The target was a bacterial corrinoid adenosyltransferase with the sequence: MIQLFTGNGKGKTTAALGEALRAVGAGKKVGIVFFDKGGEMHYSERKMIDSISGMDYIVTGRDRIDPITQKFDFSIQEIDKQEGRRGLQEVRRMFKEGYDLIVMDEINSSTDLKIVCLEDVLVLLDEKPETIELIMTGRNAPQEFFDHAHLVTEMSLKKHYFYSGVKAREGLDY

The starting design was a minibinder of 82 residues: GLEEIEKAVKEALKEPMEINFESLKDLHYDIKRKYGLEPGLAEPKTKDGIIEVEMEIGDLKFEFEFDENGYLLKVKVKKKKN

Predicted starting complex, target first:
Amino acid sequence: MIQLFTGNGKGKTTAALGEALRAVGAGKKVGIVFFDKGGEMHYSERKMIDSISGMDYIVTGRDRIDPITQKFDFSIQEIDKQEGRRGLQEVRRMFKEGYDLIVMDEINSSTDLKIVCLEDVLVLLDEKPETIELIMTGRNAPQEFFDHAHLVTEMSLKKHYFYSGVKAREGLDY
Amino acid sequence: GLEEIEKAVKEALKEPMEINFESLKDLHYDIKRKYGLEPGLAEPKTKDGIIEVEMEIGDLKFEFEFDENGYLLKVKVKKKKN
Repeated sequence: MIQLFTGNGKGKTTAALGEALRAVGAGKKVGIVFFDKGGEMHYSERKMIDSISGMDYIVTGRDRIDPITQKFDFSIQEIDKQEGRRGLQEVRRMFKEGYDLIVMDEINSSTDLKIVCLEDVLVLLDEKPETIELIMTGRNAPQEFFDHAHLVTEMSLKKHYFYSGVKAREGLDY
Repeated sequence: GLEEIEKAVKEALKEPMEINFESLKDLHYDIKRKYGLEPGLAEPKTKDGIIEVEMEIGDLKFEFEFDENGYLLKVKVKKKKN
């Protein structure tokens, strides 16, 4: 089946990783493809994934922070689209390598931004073996993803401690 | 026009936001989604408790000032010189 985690609230990636952990605990093989998440910004969870047998991950995307100027580069360039295509190829490879659960992290936003071609994702969803569970995460999921999903969870922000003066905290917010 | 975009951005940023990579990414991409403008560079700088952010989006340049608590103090939108 296909699970869609979307919305503007916290918890989309975290929920997917929590399900992945449960799956590994039940003896299942999990694959994770991170879309447009190059660089070291998500180092906390990757350290833990490295130590978990049965959970594999692939990172796609360039480092969008210039190491000298510290400028953030959010432009959408051909290299970003090539990395998105590489991510889809890695998912397609995983279809053939005995995975029980595959997480496509930030695929919703990457497709909305046209970093990943929508039609290419839809073809991949149609190719998915029935034996594989797929989780798709990210804000601004295209309607076509809602139409293909069997479970949809929308994370909505209702209250946030930032507005009370709490800054982002390592291991909890990033 | 530029004045309409500036006004809409001021309204969208009435609530304070933490200024970091993820929040500036989200802001850039929300502007693309709403106005069709292509994302570009963002440069945050902190000086004397003011967070200055320059953002290049499409052929526009946004100049933001936020206080240390993330409240928008000022925004200016202009065409890029290139």

The site centred on target Phe72 and Phe74. The binder's second helix covered these rings and formed salt bridges with target Asp112 and Arg139, while binder Gly40 and Ala42 hydrogen-bonded to the backbone of the two phenylalanines. Nothing was measured in a laboratory: all structures and outcomes were computational predictions. Each mutant was compared with its parent sequence, the best design up to that point.

The first mutant had serine in place of Ala42, which lay against target Phe72 and Phe74, and arginine in place of Glu68, whose backbone bonded to target Lys167. The pair yielded a binder predicted to grip the target less firmly than the parent sequence. The binder shifted, Ser42 only grazed the target strand, and Arg68 made no lasting contact. Losing the backbone pairing may have mattered, but neither replacement was tested alone.

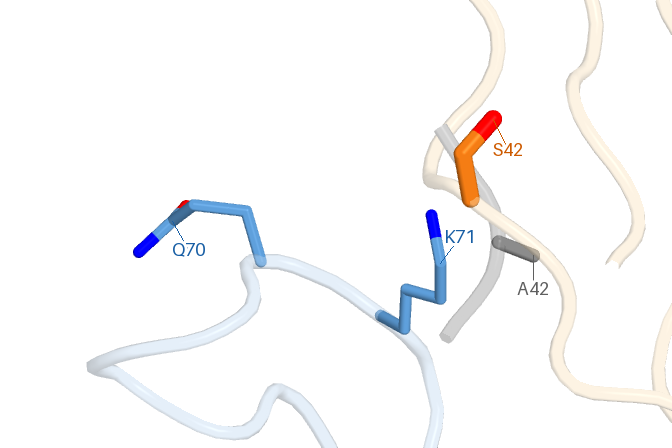
Serine (orange) in place of Ala42 (gray), with target Gln70 and Lys71 (blue) and the old binder overlaid on the new pose. These views use one predicted model apiece and draw its polar contacts as dashes; some don't hold up in repeat predictions, and the text doesn't count them.

The next mutant had glutamate in place of Leu60, a third-strand residue with no stable target contact. The parent sequence was predicted to be much the better binder. The mutant could not be placed reliably on the target, perhaps because a charge at a hydrophobic position disturbed the binder's own fold.

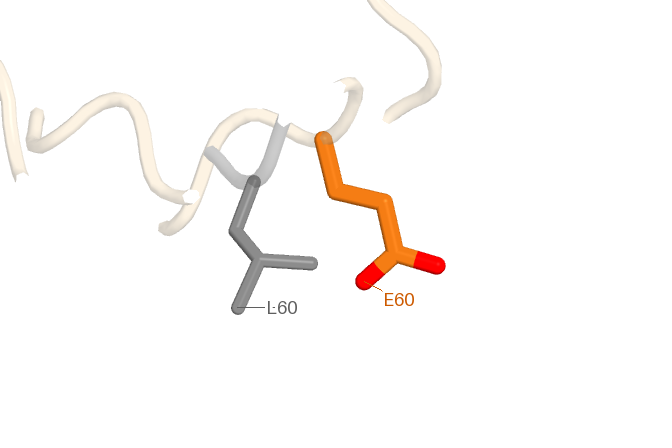
Glutamate in place of Leu60, overlaid on the parent pose, with no target residue near enough to draw.

Phenylalanine in place of Pro16, a loop residue touching target Tyr163, was combined with isoleucine in place of Glu43, the salt-bridge partner of target Lys71. This binder was predicted to underperform the parent sequence severely. No dependable complex emerged, and either a less constrained loop or the missing charge could have been responsible.

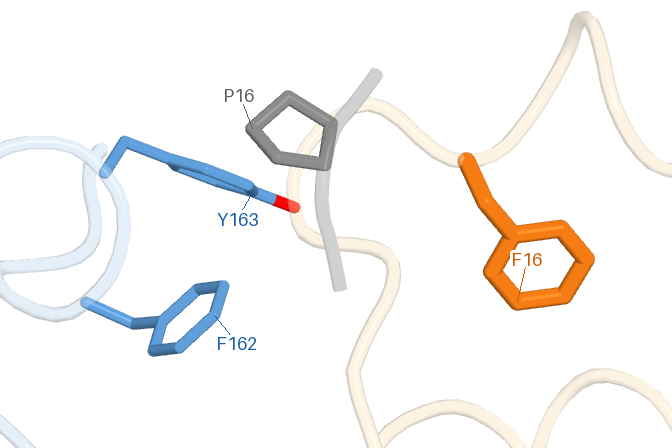
Phenylalanine in place of Pro16, overlaid on the parent pose beside target Phe162 and Tyr163.

Asparagine was put in place of Pro39, which rested against target Phe74 and Ile76 from a binder loop. Introducing it decreased the predicted affinity. Asn39 touched target Ser75 and Ile76 but no longer Phe74, and several contacts elsewhere lapsed. The rigid proline may have helped shape the approach to the target strand.

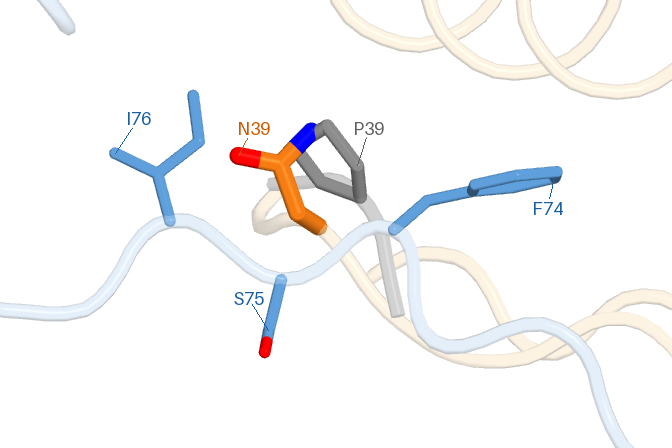
Asparagine in place of Pro39, with target Phe74, Ser75 and Ile76.

Aspartate in place of Asn69 altered a loop residue that only brushed target Phe162 and Lys167. In its presence, modelled binding appeared essentially unaffected, and the parent sequence was retained. Asp69 still skimmed target Phe162, suggesting a position too peripheral for the charge to matter.

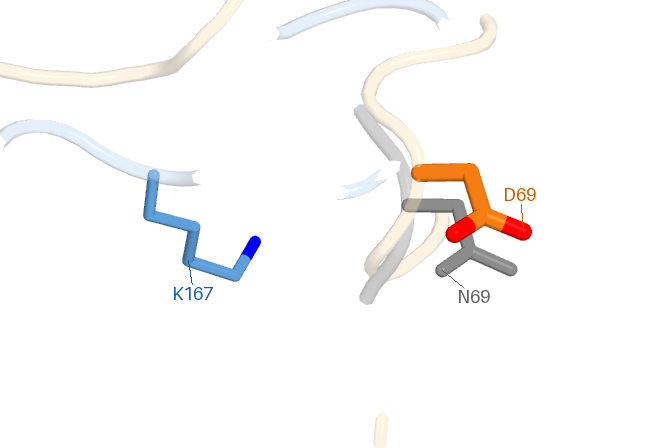
Aspartate in place of Asn69, near target Lys167.

Another mutant carried tryptophan in place of Glu18, which contacted target Phe162, Lys167 and Ala168, and tyrosine in place of His28, which touched target Phe74. The resulting binder was expected to grip far less firmly than the parent sequence. Its placement was uncertain, although added bulk at either position was a plausible cause.

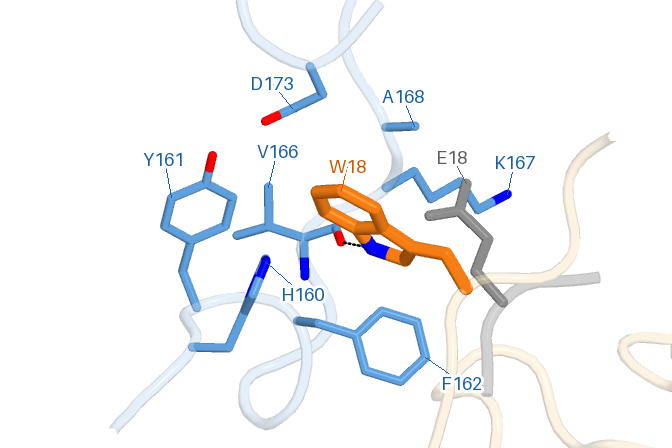
Tryptophan in place of Glu18, among target residues including Phe162, Lys167 and Ala168.

Arginine was then tried in place of Phe21, which nestled among target Arg64, Ile65, Phe72 and Phe74. The parent sequence remained the better predicted binder by a wide margin. No trustworthy binding arrangement was found. A positive charge was probably ill suited to a largely hydrophobic pocket already bordered by an arginine.

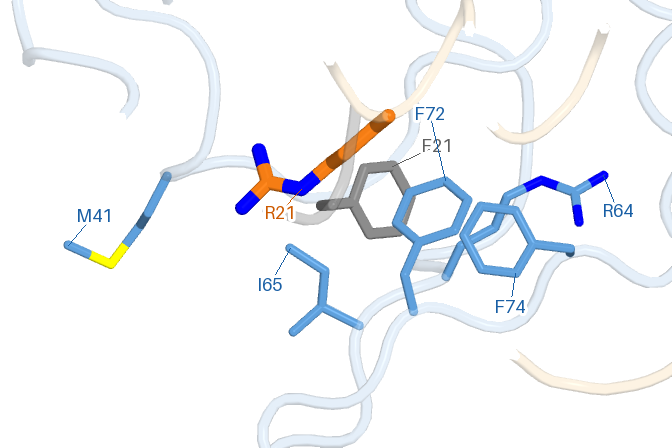
Arginine in place of Phe21, with target Met41, Arg64, Ile65, Phe72 and Phe74.

Glutamine was placed at two positions together: in place of Tyr29, which touched target Phe74 and Leu113 and bonded to the backbone of the former, and in place of Glu43, which paired with target Lys71. The mutant underperformed the parent sequence in the prediction. Gln29 kept target Leu113 and bonded to Arg139 but lost Phe74, while Gln43 touched target Lys71 without a salt bridge. Either loss could have contributed.

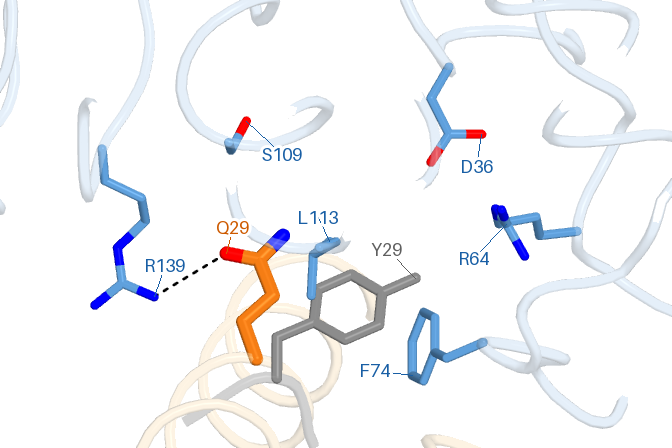
Glutamine in place of Tyr29, with target residues including Phe74, Leu113 and Arg139.

Glutamate in place of Leu41, which lay against target Asp73, was accompanied by phenylalanine in place of Ile57, a second-strand residue without a stable target contact. Introducing both increased the predicted affinity, and this mutant became the parent sequence. Glu41 made only glancing contact and Phe57 none that persisted, although binder Lys25 gained a salt bridge and a hydrogen bond with target Asp36. That bridge had also appeared in less successful mutants, so the contacts did not clearly explain the gain, and neither replacement could be credited alone.

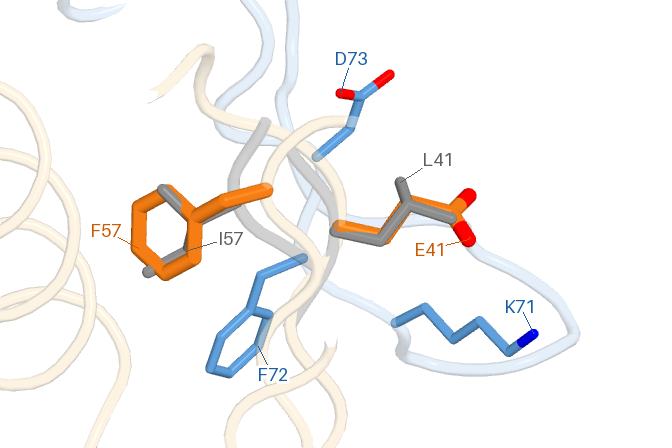
Glutamate in place of Leu41 and phenylalanine in place of Ile57, with target Lys71, Phe72 and Asp73.

The second helix next received phenylalanine in place of both His28 and Lys32, which touched target Phe74 and Ile76 respectively. With these replacements, modelled binding appeared greatly diminished. Phe28 still met target Phe74, but Phe32 found no steady partner, and binder Lys25 lost its hydrogen bond to the backbone of target Asp36. One or both rings may have altered how the helix sat.

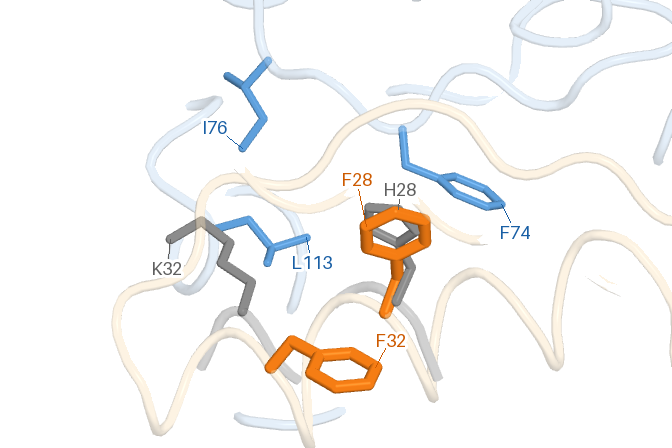
Phenylalanine in place of His28 and Lys32, with target Phe74, Ile76 and Leu113.

Glutamate in place of Pro16, the neighbour of target Tyr163, was paired with lysine in place of Ala42, which bonded to the backbone of target Phe72 and touched Phe74. This yielded a binder with a much weaker predicted grip than the parent sequence. The complex could not be modelled with confidence. A loosened loop or a crowded strand might have been the cause.

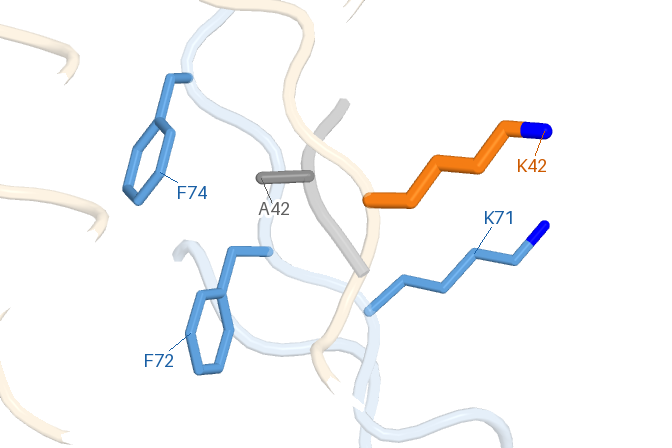
Lysine in place of Ala42, overlaid on the parent pose beside target Lys71, Phe72 and Phe74.

Glutamine in place of Ile5 changed a first-helix position that had no persistent target contact. The parent sequence was computed to be the better binder. Gln5 likewise stayed off the target, and the small contact changes elsewhere offered no clear explanation. The polar side chain may have weakened packing within the binder.

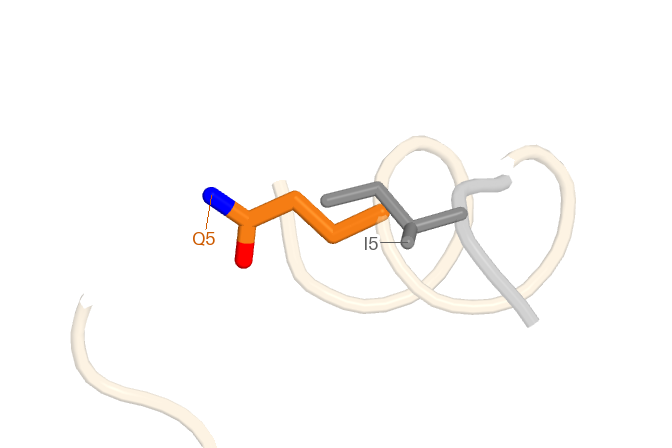
Glutamine in place of Ile5, with the old binder overlaid on the new pose and no target residue within drawing range.

Glutamate was tested alone in place of Ala42, the strand residue beside target Phe72 and Phe74. This binder was predicted to fall far short of the parent sequence. Glu42 kept the backbone bond and leaned on target Phe72 instead of Phe74, while binder Pro39 lost target Ser75 and Ile76. Consistent with the serine and lysine mutants, the position seemed to need a small, nonpolar side chain.

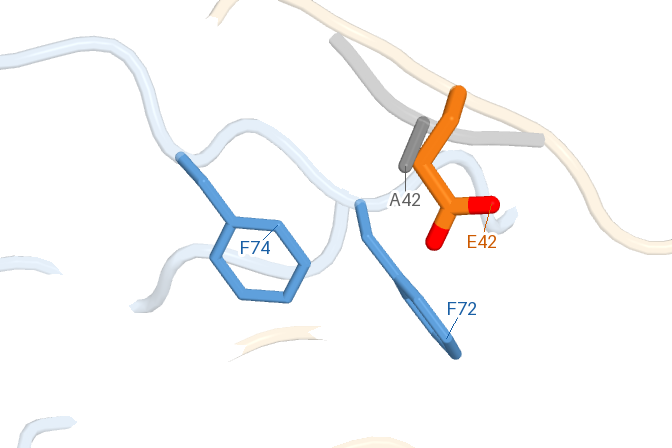
Glutamate in place of Ala42, with target Phe72 and Phe74.

Alanine in place of Lys32 shortened a side chain that reached target Ile76. The replacement increased the predicted affinity and was carried into the parent sequence. Ala32 had no stable target contact, and binder Pro39 also lost target Ser75 and Ile76, so the contacts did not account for the result. Alanine may have stabilised the helix without the bulk of the phenylalanine tried there earlier.

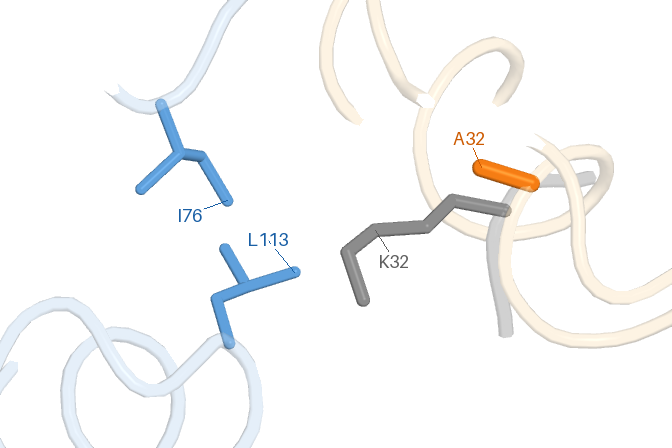
Alanine in place of Lys32, with target Ile76 and Leu113.

Tyrosine in place of His28, which rested on target Phe74, was then examined by itself. In its presence, computed binding appeared diminished. Tyr28 still touched target Phe74, but binder Leu24 no longer did. Together with the paired mutants carrying tyrosine or phenylalanine here, this suggested that a larger ring disturbed the surrounding packing.

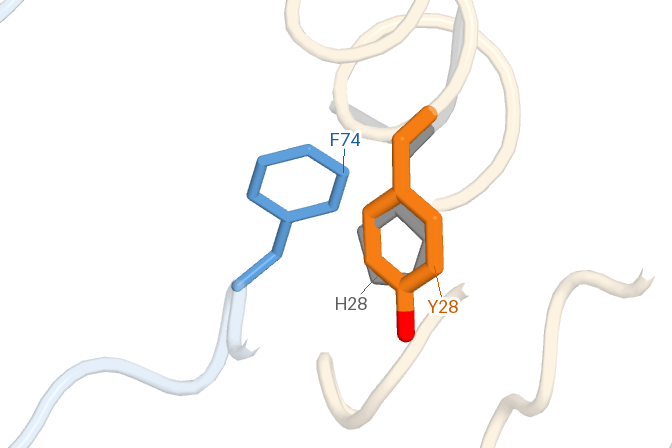
Tyrosine in place of His28, beside target Phe74.

The best design thus carried glutamate in place of Leu41, phenylalanine in place of Ile57 and alanine in place of Lys32. Its interface was modelled with confidence, and it was predicted to bind far better than the starting design.

Its sequence was: GLEEIEKAVKEALKEPMEINFESLKDLHYDIARKYGLEPGEAEPKTKDGIIEVEMEFGDLKFEFEFDENGYLLKVKVKKKKN

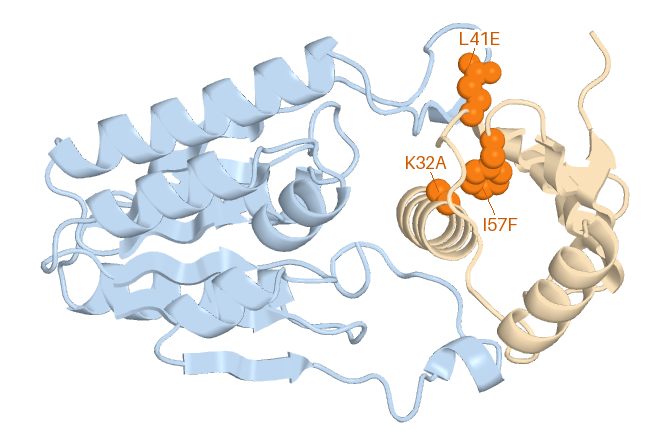
The whole final complex, with the target pale blue, the binder pale orange and the side chains that differ from the start as orange spheres.

Overall, the predictions favored a binder that enclosed target Phe72 and Phe74 with aromatic residues at 21 and 29, leucine at 24, histidine at 28 and proline at 44, while Gly40 and a small, nonpolar Ala42 paired with the target backbone. Around this core, binder Lys25 met target Asp36, binder Asp26 and Asp30 met target Arg139, and binder Arg33 met target Asp112, although these binder residues were never varied. Binder Pro16 and Glu18 covered a second patch at target Phe162 and Tyr163, but were altered only in paired replacements. The predictions also favored alanine at 32, proline at 39, and Glu41 together with Phe57. They disfavored arginine at 21, larger or polar side chains at 42, a bulkier ring at 28, and polar replacements of Ile5 or Leu60, which probably supported the binder's fold.